# Antibody Fv swaps against exodeoxyribonuclease 7 small subunit

The target is the exodeoxyribonuclease 7 small subunit from Chloroflexota.

Target sequence: MVKKKPKIEMSFEEAVEQLKTTTEELEQGKLSLDRAMELYENGMELATYCFELLNKAEIKIQEINVNHQIDLDKEE

Starting Fv, with heavy (HC) and light (LC) chains each numbered sequentially: VH: EVQLVESGGGLVQPGGSLRLSCAASGFTISLYGIHWVRQAPGKGLEWVASINVRKDKTYYADSVKGRFTISADTSKNTAYLQMNSLRAEDTAVYYCARGYNFNTPVGYFGYWGQGTLVTVSS VL: DIQMTQSPSSLSASVGDRVTITCRASQSIDNYFAWYQQKPGKAPKLLIYSASRLQSGVPSRFSGSRSGTDFTLTISSLQPEDFATYYCQQSSLTSATFGEGTKVEIK

Predicted structure:
């Protein structure tokens, strides 16, 4: 593969909004096959990105919980 | 916050050239279409050109095809409109706009800059 | 080529009036259609996309509808800030065309 698509960088809220509008377009009238495939690919990329952000947030929450427990242990 | 700032407008003679810049902030220009829409004084809106970096595609209105070239420099988050062989009817305020939808060809124009005036006059 | 015929070219209305603006496409188009508001000296602002979907932050008094090739923008109760010029726009996904505009003026 000679070229890579640019990486998605946007807020979670923006990505969800773009996923919603992508879905809205897929639901409208008859689409050409090419357009439907483009929208499907766009939606998959956005959804994957949303899951990546949620996973990072979960990991960060776990780190916060560990650090809080470490601080409590030091006081004892 | 999404912002687009056009620059490079001015006075130019017929047959001349001018390059417009559209500096984007608050989003990455490779994720959305970037569009140029112009408005002649006292007149309506006219779509001019569009670029979609992710699709590696450019689109032009028939009125400018062969004379105008849209491009982007993703490292500067900036789009450009190179205007050659300018005519009096190219006189307008040129707006830069971001596409409303992620990775969409020429669709809806969701966010707009303030515009830059191009005057083609002898 | 798709042409957009927008009517009326101008109208006068009072605060509180119901205002209707129409665009007609020269050929059948799906819901690839938008409405924009433009105030003097300002850039246009997207109001309605996909014929009937309200852009975020746009007041609910704005609505859009489609009947065949006829598209309608309705302002249910005109407010002082709604005096502006309105443009319709269609997209073929490889090009875009705007209507000629409708100037909404205070009566």
């Amino acid at each position: 593969m000679v070229k890579k698509k640019p990486k998605i960088e946007m807020s979670f809220e923006e990505a969800v909004e773009q996923l919603k509008t992508t879905t809205e377009e897929l639901e409208q009238g008859k689409l050409s096959l090419d357009r439907a495939m483009e929208l499907y690919e766009n939606g998959m990329e956005l959804a994957t990105y949303c899951f990546e952000l949620l996973n990072k947030a979960e990991i960060k929450i776990q780190e916060i919980n560990v650090n809080h427990q470490i601080d409590l242990d030091k006081e004892e | 916050e999404v912002q687009l700032v056009e620059s490079g407008g001015g006075l130019v003679q017929p047959g001349g050239s001018l390059r417009l810049s559209c500096a984007a902030s608050g989003f990455t220009i490779s994720l959305y279409g970037i569009h140029w829409v112009r408005q002649a004084p006292g007149k309506g809106l006219e779509w001019v050109a569009s670029i979609n970096v992710r699709k590696d595609k450019t689109y032009y209105a028939d009125s400018v095809k062969g004379r105008f070239t849209i491009s982007a420099d993703t490292s500067k988050n900036t789009a450009y409109l190179q205007m050659n062989s300018l005519r009096a009817e190219d006189t307008a305020v040129y707006y830069c706009a971001r596409g409303y939808n992620f990775n969409t060809p020429v669709g809806y124009f969701g966010y707009w800059g303030q515009g830059t005036l191009v005057t083609v006059s002898s | 080529d798709i042409q957009m015929t927008q009517s009326p070219s101008s109208l006068s209305a009072s605060v509180g009036d119901r205002v209707t603006i129409t665009c007609r496409a020269s050929q059948s188009i799906d819901n690839y259609f938008a409405w924009y508001q433009q105030k003097p000296g300002k850039a246009p602002k997207l109001l309605i996309y996909s014929a009937s979907r309200l852009q975020s932050g746009v007041p609910s008094r704005f609505s859009g509808s489609r009947s065949g090739t006829d598209f309608t923008l309705t302002i249910s109760s005109l407010q002082p800030e709604d005096f502006a010029t309105y443009y319709c726009q269609q997209s073929s996904l490889t090009s875009a065309t705007f209507g000629e505009g409708t100037k909404v003026e205070i009566k």

All structures and binding outcomes here are computed predictions, and none comes from an experiment.

## Trial 1: HC Y108H

With HC Y108H in CDR-H3, predicted affinity falls sharply. The tyrosine has no stable target contact, yet the histidine variant cannot be placed reliably on the target. Direct contacts do not explain the loss, and the starting design remains the current lead.

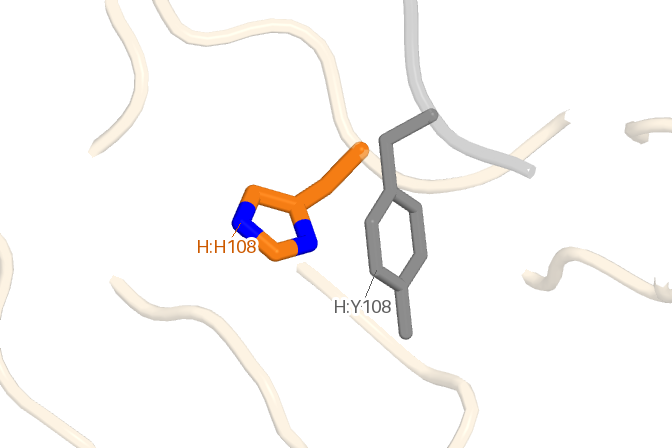
HC Y108H, with the old side chain gray and the new one orange; target residues, blue in other close-ups, are too distant to be drawn. The close-ups each come from a single predicted structure, whose polar contacts are dashed; the text counts only contacts that most of the models share.

## Trial 2: HC S30I and HC R54K

Pairing HC S30I in CDR-H1 with HC R54K in CDR-H2 gives a poorer predicted binder. HC R54 lies against target K5 and P6, hydrogen-bonds to the P6 backbone and forms a salt bridge with target E45. Lysine keeps the charge but only grazes K5, perhaps because it lacks arginine's reach and branched hydrogen-bonding head.

HC position 30 trades target P6 for I8, and the Fv shifts. HC L31 gains contacts, while HC Y32 loses target E14 and Q18, and HC D56 loses its salt bridge to target K3. Neither swap is kept, and neither can be blamed alone.

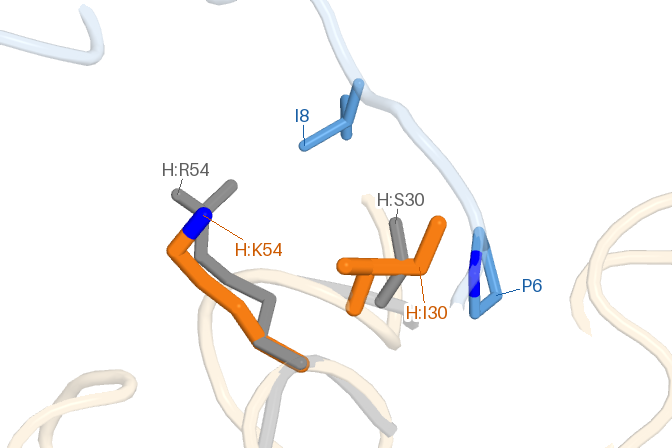
HC S30I and R54K beside target P6 and I8, with the old binder laid onto the new pose.

## Trial 3: HC Y100D and HC F102H

The modelled interface deteriorates severely with HC Y100D and F102H, both in CDR-H3. In the current lead, HC Y100 rests on target T21, and HC F102 nestles among target I8, Q18, N42 and L46. The variant has no dependable binding mode. Smaller, more polar side chains probably cover this partly hydrophobic surface less well, and the pair is dropped.

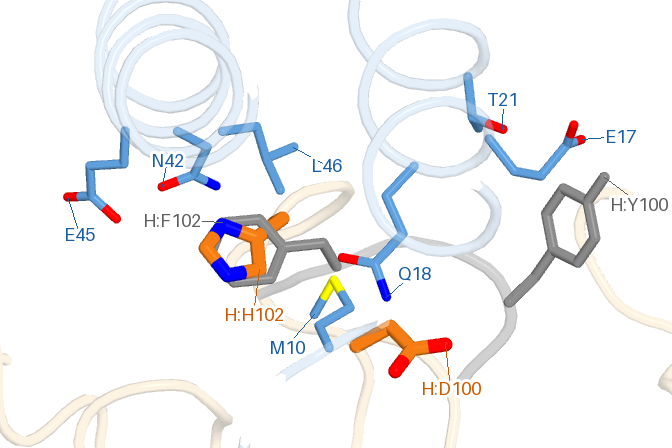
HC Y100D and F102H with target M10, E17, Q18, T21, N42, E45 and L46.

## Trial 4: HC R98P

HC R98P, at the base of CDR-H3, scores far below the current lead. It removes a salt bridge to target E14 and leaves the Fv's position uncertain. Proline also restricts the backbone and lacks an amide hydrogen, so it may distort the loop. Arginine stays.

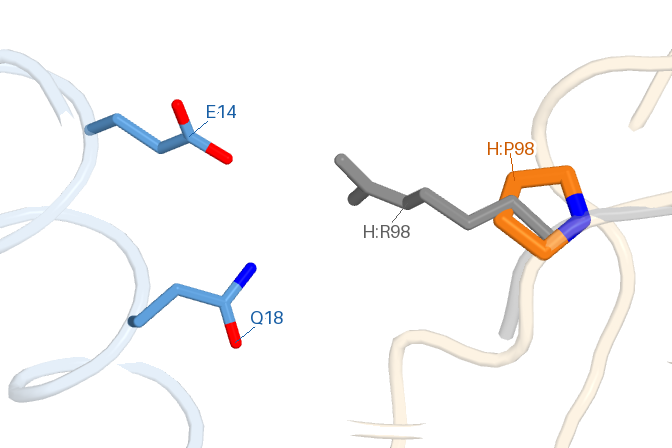
HC R98P near target E14 and Q18, with the variant laid onto the earlier pose.

## Trial 5: HC R54K and HC N101S

The predicted effect of HC R54K together with HC N101S in CDR-H3 is strongly negative. The original arginine bonds to target P6 and E45, and the asparagine hydrogen-bonds to target T21. Shortening both may weaken two polar attachments at once, but no trustworthy complex emerges to confirm this. Both swaps are discarded.

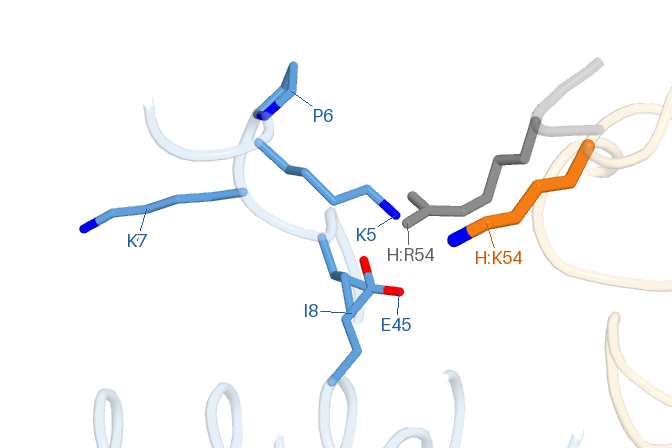
HC R54K with target K5, P6, K7, I8 and E45.

## Trial 6: HC N101D and LC S50R

Predicted affinity falls when HC N101D is combined with LC S50R in CDR-L2. The aspartate still touches target T21, but loses the hydrogen bond and brings a negative charge close to target E25. LC R50 gains a salt bridge to target E24, while LC Y49 loses its hydrogen bond to that residue and LC R53 its packing against it. HC N103 also rearranges toward target T22 and R35. Repulsion and displaced contacts may outweigh the new bridge, and the current lead stands.

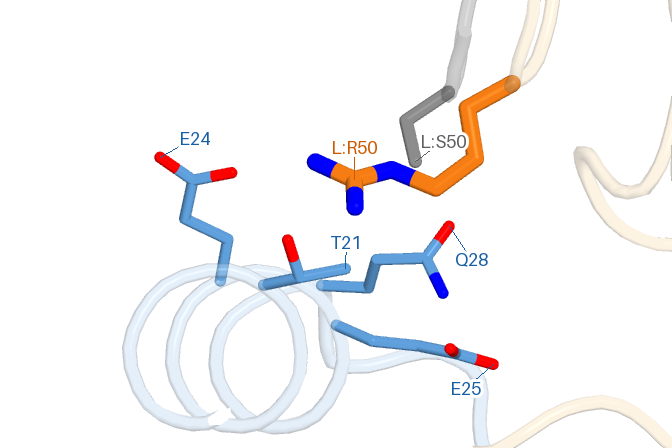
LC S50R with target T21, E24, E25 and Q28.

## Trial 7: HC N103Y

HC N103Y in CDR-H3 scores below the current lead. Asparagine both touches target N42 and hydrogen-bonds to it, whereas tyrosine keeps only the packing. HC K55 also ends up near the like-charged target K5. A compact amide seems better suited to this polar spot, so it is retained.

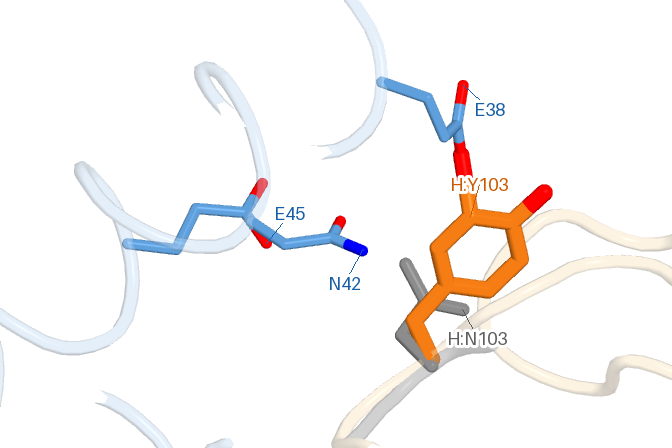
HC N103Y with target E38, N42 and E45.

## Trial 8: HC F102Y and HC T104V

With HC F102Y and T104V in CDR-H3, the modelled interface improves. HC Y102 keeps a ring against target Q18, N42 and L46, and meets M10 in place of I8. It adds a hydrogen bond to target E45, which phenylalanine's side chain cannot make, and a backbone hydrogen bond to N42. HC V104 lightly brushes target R35, E38, L39 and N42, where threonine brushes only R35.

Elsewhere, HC L31 reaches target M10 and LC D30 reaches target L31, while LC Y32 loses its hydrogen bond to target E25. The tyrosine hydroxyl is a plausible contributor, but neither swap is tested alone. Both enter the current lead.

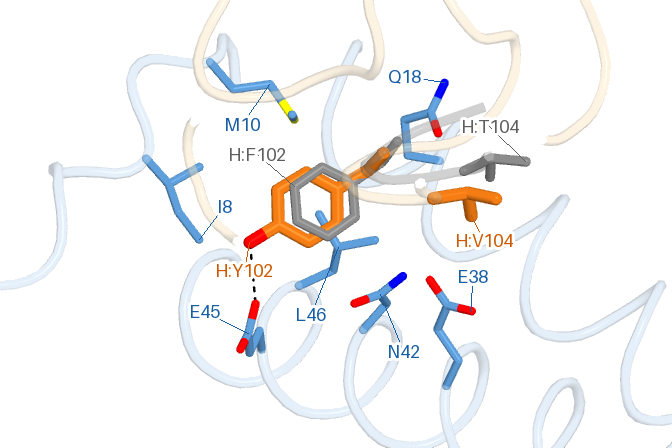
HC F102Y and T104V with target I8, M10, Q18, E38, N42, E45 and L46.

## Trial 9: HC L31I and HC R98G

Combining HC L31I in CDR-H1 with HC R98G makes a much poorer predicted binder. In the current lead, HC L31 lies along target I8, E9 and M10, while HC R98 now only skims target E14 and Q18. The variant finds no convincing placement. Isoleucine's branching may fit the target loop badly, or glycine may loosen the base of CDR-H3. Neither is carried forward.

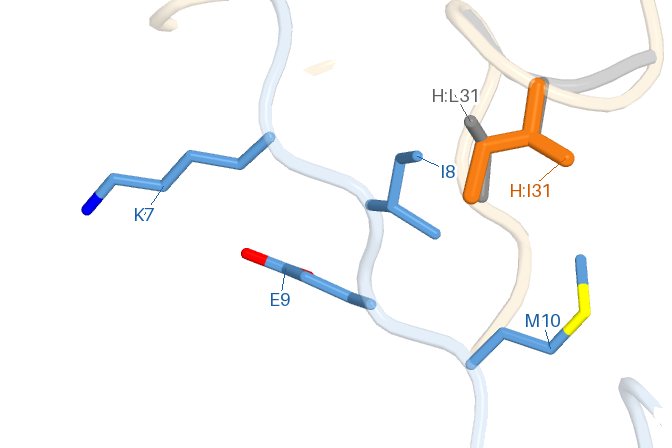
HC L31I with target K7, I8, E9 and M10.

## Trial 10: LC Y32W

LC Y32W in CDR-L1 leaves predicted affinity about level. Either ring leans against target R35, so the larger indole appears to add nothing useful. The current lead keeps tyrosine.

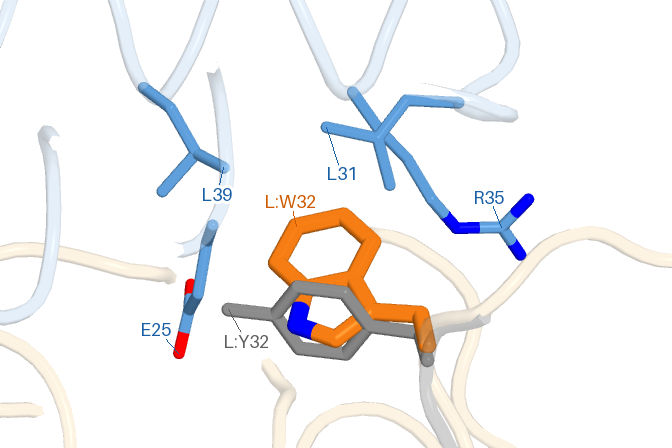
LC Y32W with target E25, L31, R35 and L39.

## Trial 11: HC V53T and HC T58I

Predicted affinity rises with HC V53T and T58I in CDR-H2. Neither position holds a lasting target contact before or after, but nearby HC K55 gains a hydrogen bond to target N42. The pair may act indirectly by adjusting how the loop sits. Both swaps join the current lead.

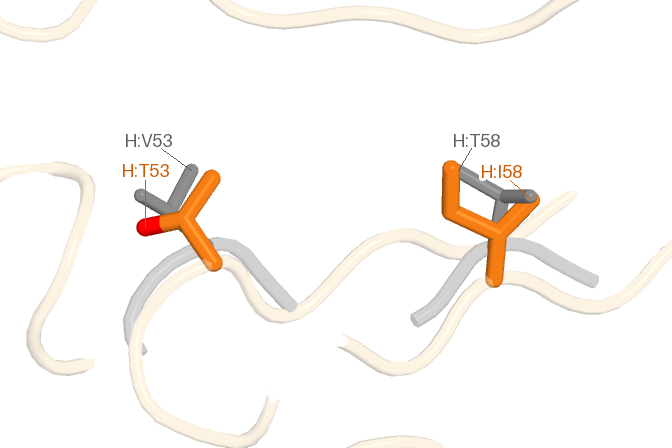
HC V53T and T58I, with no target residue near enough to be drawn.

## Trial 12: HC Y102A

HC Y102A has a strongly negative predicted effect. Alanine removes the ring lodged among target M10, Q18, N42 and L46, along with the hydroxyl that bonds to E45, and the complex is no longer modelled with confidence. This single swap suggests that the side chain is a central anchor, and tyrosine stays.

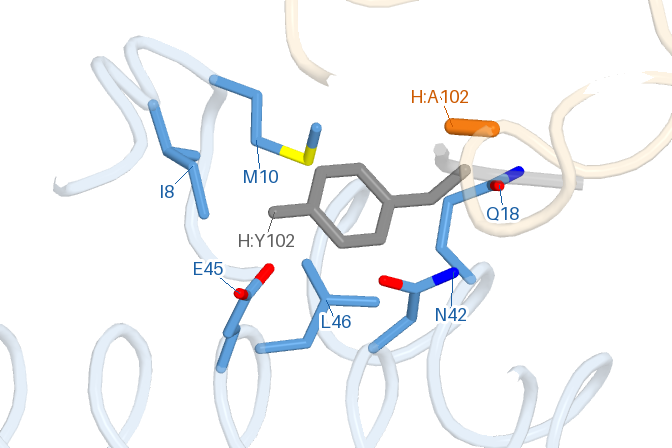
HC Y102A with target I8, M10, Q18, N42, E45 and L46.

## Trial 13: LC A51V

LC A51V in CDR-L2 yields a better predicted binder. Alanine has no persistent target contact, and valine makes only a glancing one with target Q28. However, LC N31 gains a hydrogen bond to the backbone of target G29, and LC Y32 gains contact with target L39. The added bulk may settle neighbouring CDR-L1 against the target. This variant becomes the current lead.

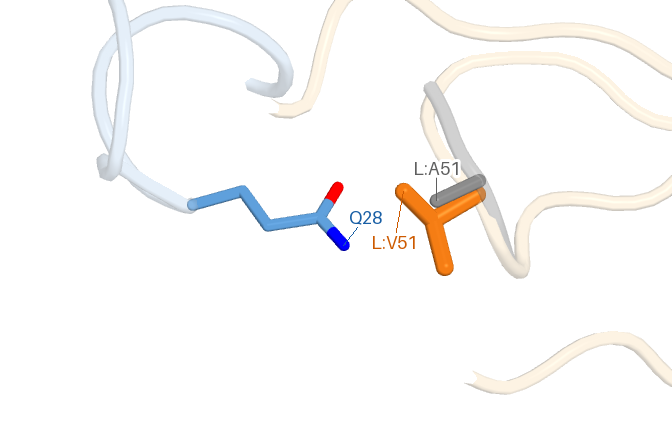
LC A51V beside target Q28.

## Trial 14: HC Y108H and LC Y32W

Together, HC Y108H and LC Y32W score about the same as the current lead. Either residue at HC 108 just reaches target E25, and LC W32 keeps target R35 and L39 but loses target L31. HC Y108H is thus tolerated here despite its cost in trial 1, possibly because the surrounding interface has changed. The swaps are not adopted.

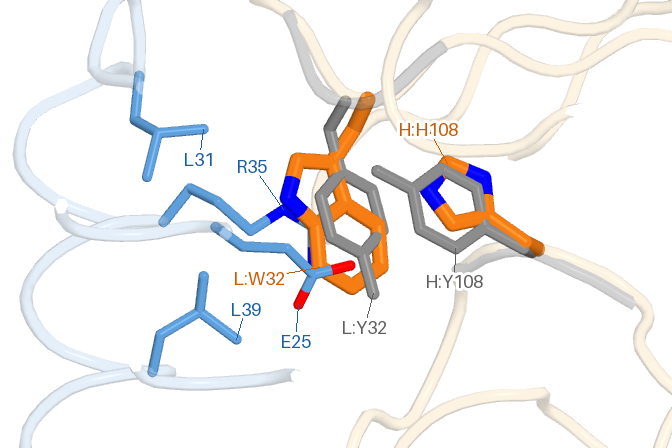
LC Y32W and HC Y108H with target E25, L31, R35 and L39.

## Trial 15: LC S50K and LC L93V

The modelled interface deteriorates with LC S50K in CDR-L2 and LC L93V in CDR-L3. Serine hydrogen-bonds to target Q28 through both backbone and side chain. Lysine instead lies along target E25 and Q28 and bonds to the backbones of E25 and G29. LC N31 and S52 lose their respective bonds to target G29 and Q28, while LC V93 preserves leucine's contacts with target D34 and R35.

HC K55 gains a salt bridge to target E41 and HC P105 meets target E38, but these apparently do not offset the disturbed LC network. The pair is rejected.

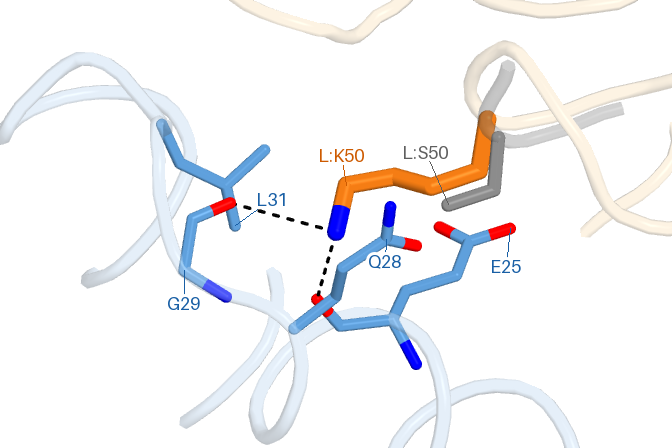
LC S50K with target E25, Q28, G29 and L31.

## Final design: HC V53T, T58I, F102Y, T104V and LC A51V

The best design overall comes from trial 13. It is a far better predicted binder than the starting Fv, and its interface is modelled with confidence.

Final sequence: VH: EVQLVESGGGLVQPGGSLRLSCAASGFTISLYGIHWVRQAPGKGLEWVASINTRKDKIYYADSVKGRFTISADTSKNTAYLQMNSLRAEDTAVYYCARGYNYNVPVGYFGYWGQGTLVTVSS VL: DIQMTQSPSSLSASVGDRVTITCRASQSIDNYFAWYQQKPGKAPKLLIYSVSRLQSGVPSRFSGSRSGTDFTLTISSLQPEDFATYYCQQSSLTSATFGEGTKVEIK

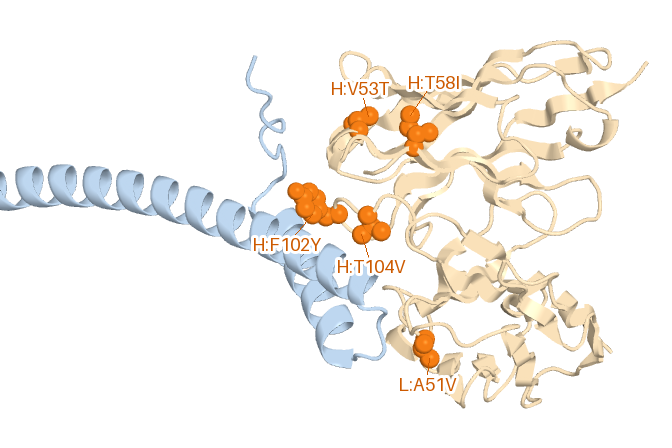
The final complex, with the target pale blue, the binder pale orange and side chains that differ from the start as orange spheres.

## What this target wants from a binder

The predictions favor an aromatic anchor at HC 102, among target M10, Q18, N42 and L46. Tyrosine, introduced alongside HC V104, does best and also bonds to target E45. Around it, the favored design has hydrophobic HC L31 against target I8 to M10, aromatic HC Y100 on target T21, and amides at HC 101 and 103 for target E25 and N42. Positively charged HC R54 and K55 pair with target E45 and E38.

On the LC side, the models favor small hydrogen-bonding residues at 50 and 52 for target Q28, valine at 51, and a ring at 32 against target R35. Positions with little direct contact also matter, as LC 51 and the HC 53 and 58 pair suggest.

The predictions argue against removing the HC 102 ring, placing proline at HC 98 or putting tyrosine at HC 103. Evidence from paired swaps, which is less conclusive, also discourages glycine at HC 98, lysine at HC 54, aspartate near target E25 and long basic side chains at LC 50.